Client: The target is NADH dehydrogenase [ubiquinone] 1 alpha subcomplex assembly factor 3 from Hyphomicrobiales: MADPASAPFLPRQVPIEGYSERFFHFAGMSHAGSILALPSGIRPWSVETFAQLTTSALAPILAEAKALDLLFIGTGRDPAHLPDLQKQALRAAGLRFELMPTPSATATYNVLLGEGRRVAAALIAY

The starting binder is this nanobody: DVQLVESGGGLVQPGGSLRLSCAASESLFGIYLAAWYRQGPGEQRELVAVIFRSGFKDYADSVKGRFTISRDNAKNMVYLLMSNLRPEDTAVYYCNRNRDSPWGQGTQVTVSS

Predicted starting complex, target first:
Amino acid sequence: MADPASAPFLPRQVPIEGYSERFFHFAGMSHAGSILALPSGIRPWSVETFAQLTTSALAPILAEAKALDLLFIGTGRDPAHLPDLQKQALRAAGLRFELMPTPSATATYNVLLGEGRRVAAALIAY
Amino acid sequence: DVQLVESGGGLVQPGGSLRLSCAASESLFGIYLAAWYRQGPGEQRELVAVIFRSGFKDYADSVKGRFTISRDNAKNMVYLLMSNLRPEDTAVYYCNRNRDSPWGQGTQVTVSS
């Protein structure tokens, strides 16, 4: 059974109202560090740098792929390219994905979430 | 912050076409999402179309098949080509990066016989 410490900060997605200097702000809370905003909720993410974004780090996202059409990956400060292995894992799950710096990914997630689109965000804090 | 300035609105008959322009004050390479919104008389502002830097596009159901969003990185322009216009498309149209960025003055589109 799941460890209570692994539970999401929120059991649903909400807009991420702010990001600055490693802090994400949402639903009246602040969190320092990377987050996943998945259909099941917003939760901490262990990926602290883009180099740590392995196929195993994608597992929580892939587990919810049936509830998703589009994934926004916030790459931190700078744009980045996803290695082929990670691209293939996402494509095999039927997920379209867009990479962009974390502030841009956060804003994009908010726009599409607000329009009722089936989206998720995987946001690396920097 | 990047400034986005709208133009190209006007008066057009039902069934007509119009192309709106959105000029960016800086290079579009730093703009990962650009969007057109509209606000009709007495209505809240609604999203019409989005375009990603990758070229992926999405539309509100009410405009699918009639409107086309595009971007021209060389000219730092985002466009909205509106076809088969109807009176309900009458609105002030705004170009923006996200909901919380400052809004421009917009460009008025009036569809009237």
């Amino acid at each position: 059974m799941a460890d209570p410490a692994s539970a999401p900060f929120l059991p649903r997605q909400v807009p991420i109202e702010g990001y600055s200097e490693r802090f994400f702000h949402f639903a009246g809370m602040s969190h320092a560090g990377s987050i996943l905003a998945l259909p099941s909720g917003i939760r901490p993410w262990s990926v602290e740098t883009f180099a740590q974004l392995t196929t195993s780090a994608l597992a929580p996202i892939l587990a919810e792929a049936k509830a998703l059409d589009l994934l926004f990956i916030g790459t931190g400060r700078d744009p980045a390219h996803l290695p082929d292995l990670q691209k293939q894992a996402l494509r095999a799950a039927g997920l379209r994905f867009e990479l962009m710096p974390t502030p841009s990914a956060t804003a994009t997630y908010n726009v599409l979430l607000g329009e009722g689109r089936r989206v998720a965000a995987a946001l690396i804090a920097y | 912050d990047v400034q986005l300035v709208e133009s190209g609105g006007g008066l057009v008959q039902p069934g007509g076409s119009l192309r709106l322009s959105c000029a960016a004050s800086e290079s579009l390479f730093g703009i990962y999402l650009a969007a057109w919104y509209r606000q009709g008389p007495g209505e809240q502002r609604e999203l019409v179309a989005v375009i990603f830097r990758s070229g992926f596009k999405d539309y509100a159901d009410s405009v699918k098949g009639r409107f086309t969003i595009s971007r021209d990185n060389a000219k730092n322009m985002v466009y909205l080509l509106m076809s088969n216009l109807r009176p309900e498309d009458t609105a002030v149209y705004y170009c923006n990066r996200n909901r919380d960025s400052p809004w421009g003055q917009g460009t008025q589109v009036t569809v009237s016989s």

Where do they meet?

Consultant: The site spans a target sheet (L70, F72, R96, E98, M100), a helix running through S104, T108 and E115, and nearby loops. Numbering is sequential along each chain, not an antibody scheme. The binder's CDR2 lies against the sheet and reaches R117, while CDR1 and CDR3 meet the helix. Structures and outcomes here all come from computation, not from an assay. Each variant is compared with the reference, the best design so far.

Client: What does F56M+N98S do to the nanobody?

Consultant: It is predicted to improve binding and becomes the reference. In CDR2, F56 rests on the target's R96, whereas M56 also reaches L70 and E98, although binder F52 loses L70. In CDR3, position 98 trades packing on target A107 for a light touch on V111. Flexible methionine may fit the sheet better, but this pair cannot separate the mutations.

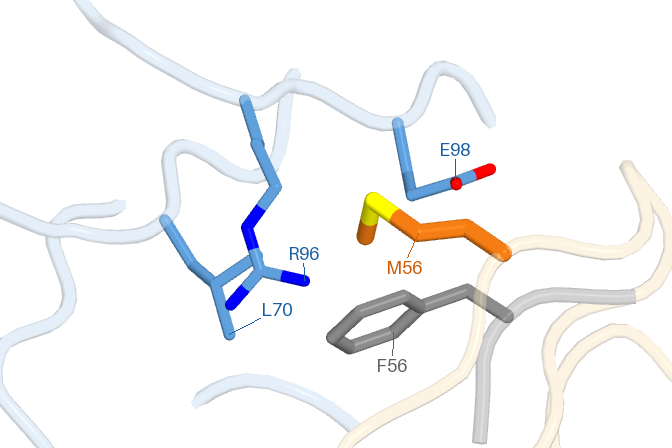
F56M beside target L70, R96 and E98, with the old side chain gray, the new one orange and the target blue. Dashes in these pictures mark polar contacts in a single prediction; the description keeps to bonds found in a majority of the models.

Client: And D58Y?

Consultant: Predicted binding is greatly impaired. In the reference, D58 of CDR2 forms salt bridges with the target's R96 and R117. Tyrosine brings bulk and no charge to those arginines, which may be why no reliable pose emerges.

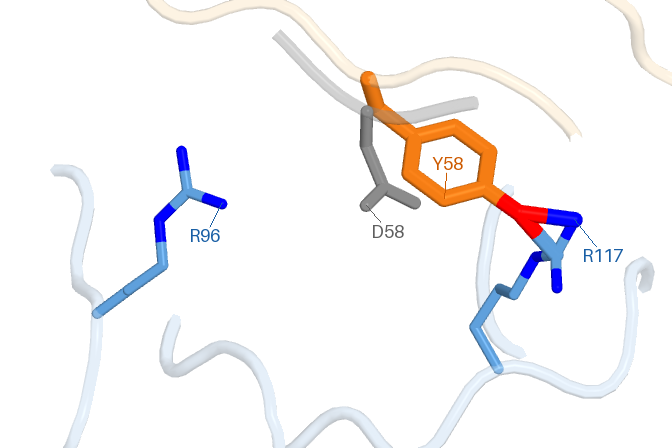
D58Y with target R96 and R117.

Client: What about F52K?

Consultant: This is predicted to impair binding severely. F52 packs against target F72 and E98, and the lysine variant has no dependable placement. Pairing with E98 might look attractive, but a charged chain probably substitutes poorly for a ring beside F72.

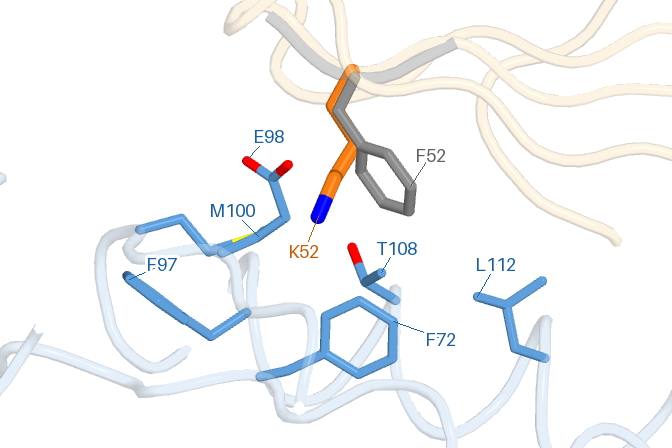
F52K, overlaid on the earlier pose, with target F72, E98, M100, T108 and L112.

Client: How does Y32G+V50E fare?

Consultant: The prediction is a large impairment. Y32 in CDR1 covers target M100, P101 and S104, while V50 in CDR2 makes no consistent target contact. The variant's pose is uncertain, and either removing the ring or introducing the charge could be responsible.

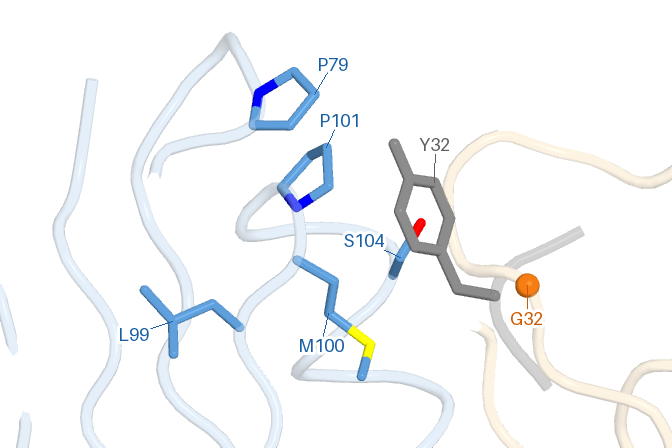
Y32G, overlaid on the earlier pose, with target P79, M100, P101 and S104.

Client: And Y32W?

Consultant: Predicted binding is essentially unchanged, so the reference keeps tyrosine. Tryptophan holds on to target M100, P101 and S104 and adds P79. The patch seems to accommodate a larger ring without rewarding it.

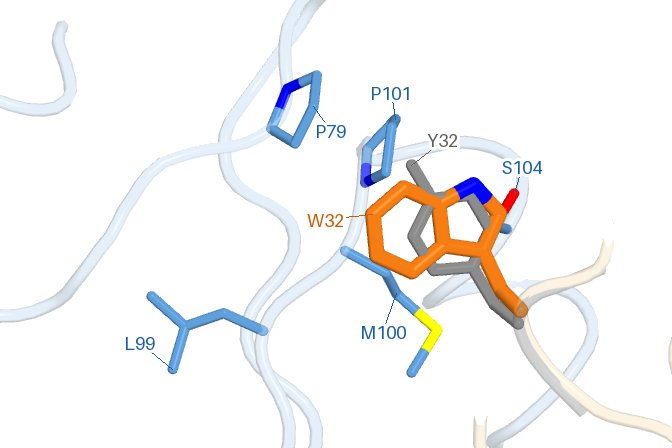
Y32W with target P79, M100, P101 and S104.

Client: What happens with F52Q?

Consultant: It is predicted to impair binding sharply. No convincing arrangement replaces the phenylalanine's packing on target F72 and E98. Glutamine is neutral, so lysine's charge was probably not the whole problem, and losing the hydrophobic ring is the likelier common cause.

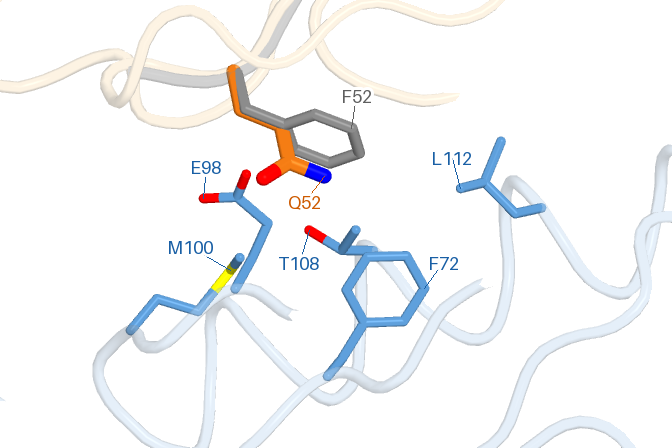
F52Q, overlaid on the earlier pose, with target F72, E98, M100, T108 and L112.

Client: What of S54P?

Consultant: Expect heavily impaired binding. S54 in CDR2 hydrogen-bonds to the target's E98, and the proline variant cannot be placed with confidence. Proline has neither a hydroxyl nor a backbone NH to donate, and it may also distort the loop.

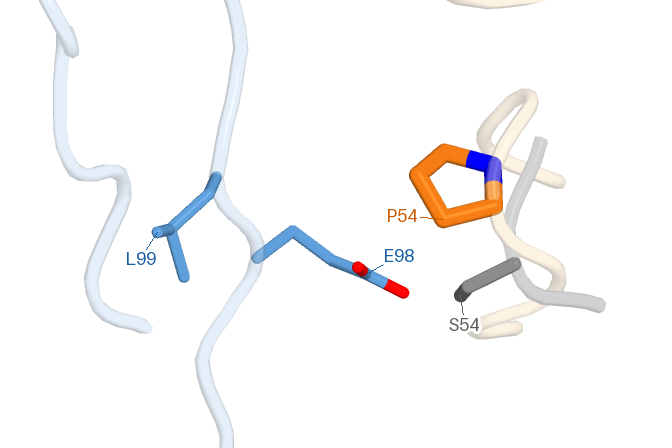
S54P with target E98 and L99.

Client: And K57T?

Consultant: Binding is predicted to improve, and T57 is carried forward. This CDR2 position hydrogen-bonds to target R96 through its backbone both before and after, so contacts don't explain the gain. Removing a positive charge near the target's arginines, or steadying the backbone, could contribute.

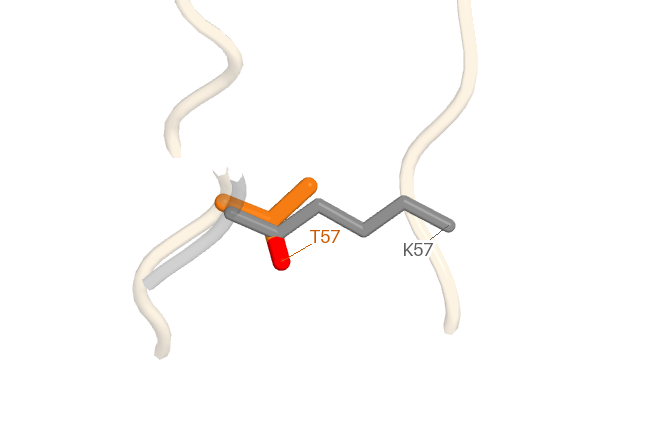
Close-up of K57T, with no target residue near enough to draw.

Client: What does D100R do?

Consultant: It too is predicted to improve binding, and joins the reference. D100 in CDR3 has no regular partner, while R100 grazes the target's E17, and binder F52 gains packing on L112. The charge reversal may suit that glutamate, though the contact is marginal.

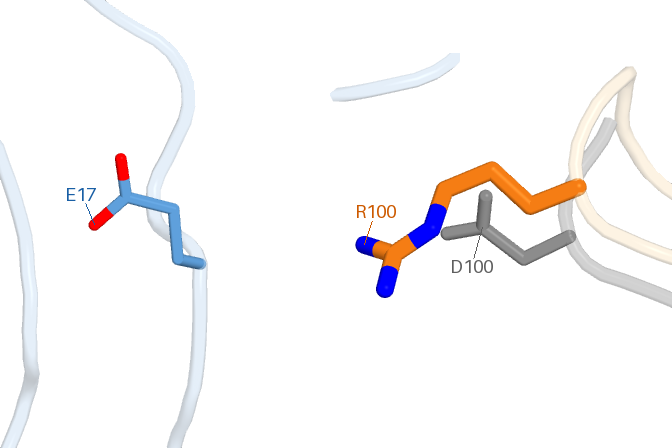
D100R with target E17.

Client: How about I31F?

Consultant: The mutation is predicted to impair binding. Neither side chain at this CDR1 position touches the target consistently, yet binder F52 loses T108 and L112. The added bulk may act indirectly, shifting how the neighboring loop sits.

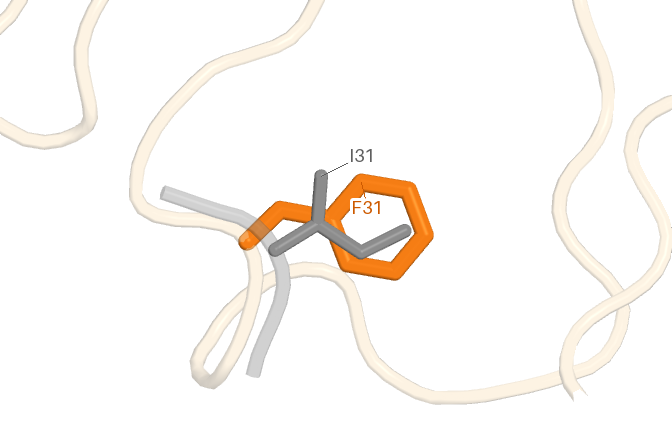
Close-up of I31F, with no target residue near enough to draw.

Client: And Y32L?

Consultant: Predicted binding is strongly impaired. Leucine keeps target S104 but gives up M100 and P101, and new packing of binder D58 on L70 does not compensate. Since tryptophan is tolerated, this patch appears to need a broad aromatic face, beyond mere hydrophobicity.

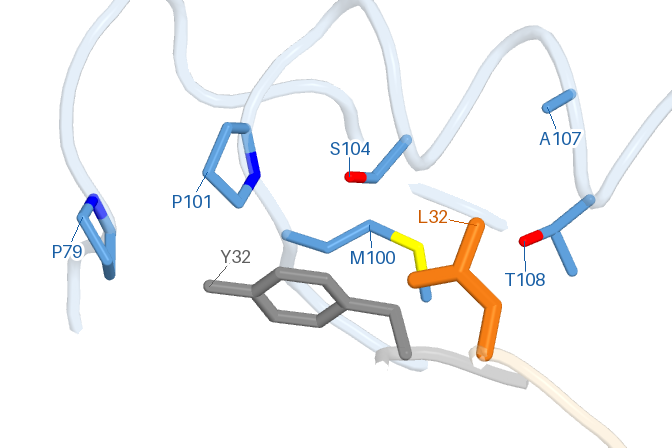
Y32L with target P79, M100, P101, S104, A107 and T108.

Client: What about Y32E+D58Y?

Consultant: Together they are predicted to impair binding badly. They remove the ring over target M100, P101 and S104 and the carboxylate serving R96 and R117, leaving no trustworthy pose. D58Y alone has a similar effect, so this says little about E32.

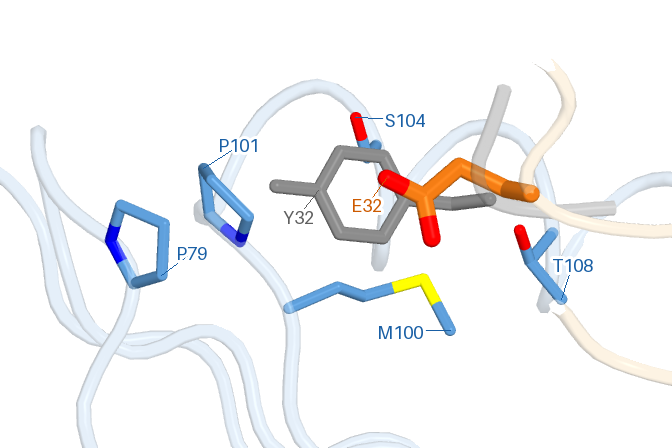
Y32E with target P79, M100, P101, S104 and T108.

Client: And R53K+T57P?

Consultant: This pair is predicted to improve binding, making a new reference. In CDR2, K53 drops the arginine's faint contact with target E98, while P57 keeps the backbone hydrogen bond to R96, presumably through its carbonyl. Binder F52 and D58 gain packing on L70, and binder L33 loses T108. Proline may hold the loop in a suitable shape, but neither mutation is isolated.

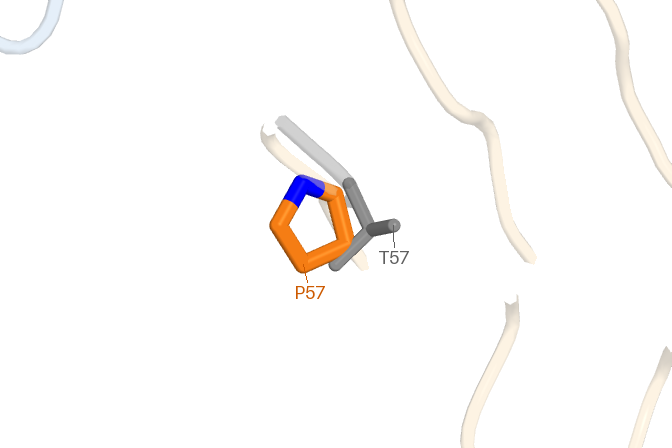
Close-up of T57P, with no target residue near enough to draw.

Client: How does F52S+D58S compare?

Consultant: It brings a major predicted impairment. F52 now contacts target L70, F72, E98, T108 and L112, while D58 rests on L70 and pairs with R96 and R117. With serines the pose is unresolved, plausibly because they supply neither the hydrophobic bulk nor the charge.

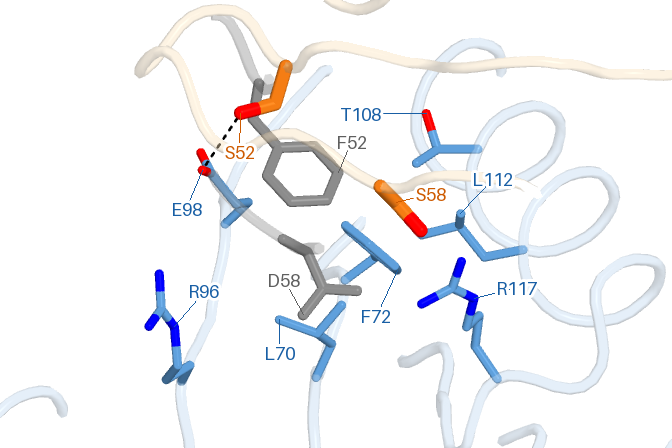
F52S+D58S with target L70, F72, R96, E98, T108, L112 and R117.

Client: What does M56F do?

Consultant: Restoring phenylalanine is predicted to impair binding greatly. It keeps target R96 but loses E98. Binder F52 also loses L112, D58 loses L70, and P57 loses its hydrogen bond to R96, although L33 regains T108. The rigid ring seems to unseat CDR2, so methionine matters in its own right, at least in this background.

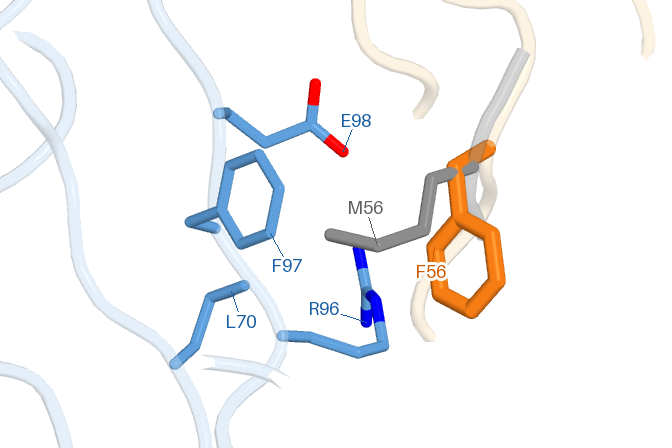
M56F with target L70, R96, F97 and E98.

Client: And F52W+D58Q?

Consultant: Binding is predicted to be severely impaired, and no credible pose remains. Tryptophan may be too large for the space between target F72 and L112, and glutamine cannot form salt bridges with R96 and R117. Either could account for the result.

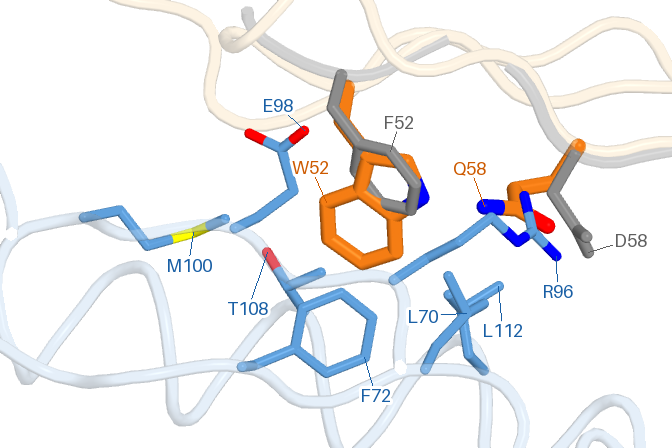
F52W+D58Q, overlaid on the earlier pose, with target L70, F72, R96, E98, T108 and L112.

Client: Which design is best overall?

Consultant: The one carrying R53K+F56M+K57P+N98S+D100R, which has a confidently modelled interface and is predicted to bind far better than the start: DVQLVESGGGLVQPGGSLRLSCAASESLFGIYLAAWYRQGPGEQRELVAVIFKSGMPDYADSVKGRFTISRDNAKNMVYLLMSNLRPEDTAVYYCNRSRRSPWGQGTQVTVSS

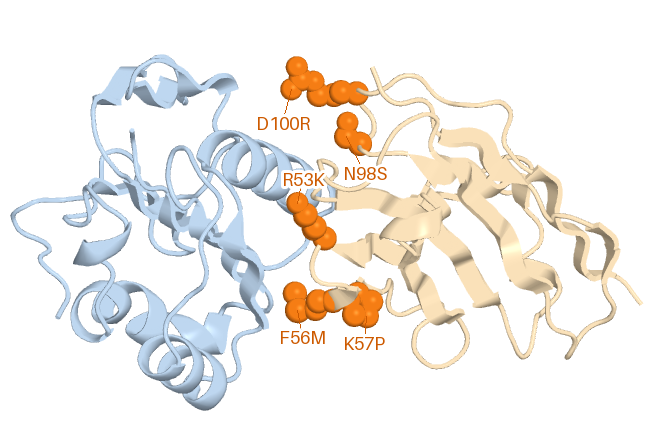
The final complex, with the target pale blue, the binder pale orange and side chains differing from the start as orange spheres.

Client: So what does this target want from a binder?

Consultant: The predictions favor a CDR2 fitted closely to the sheet. That means phenylalanine at 52 against target L70, F72, T108 and L112, serine at 54 bonding to E98, flexible methionine at 56 over R96 and E98, and aspartate at 58 pairing with R96 and R117. Position 57 bonds through its backbone and accepts threonine or proline.

Outside CDR2, they favor tyrosine or tryptophan at 32 over target M100, P101 and S104, and arginine over aspartate at 100, near E17. Binder L47 and R99 contact the target's E115, though no variant probes them.

They argue against polar or charged residues at 52, losing the acid at 58, a nonaromatic residue at 32, proline at 54, and phenylalanine at 31 or 56.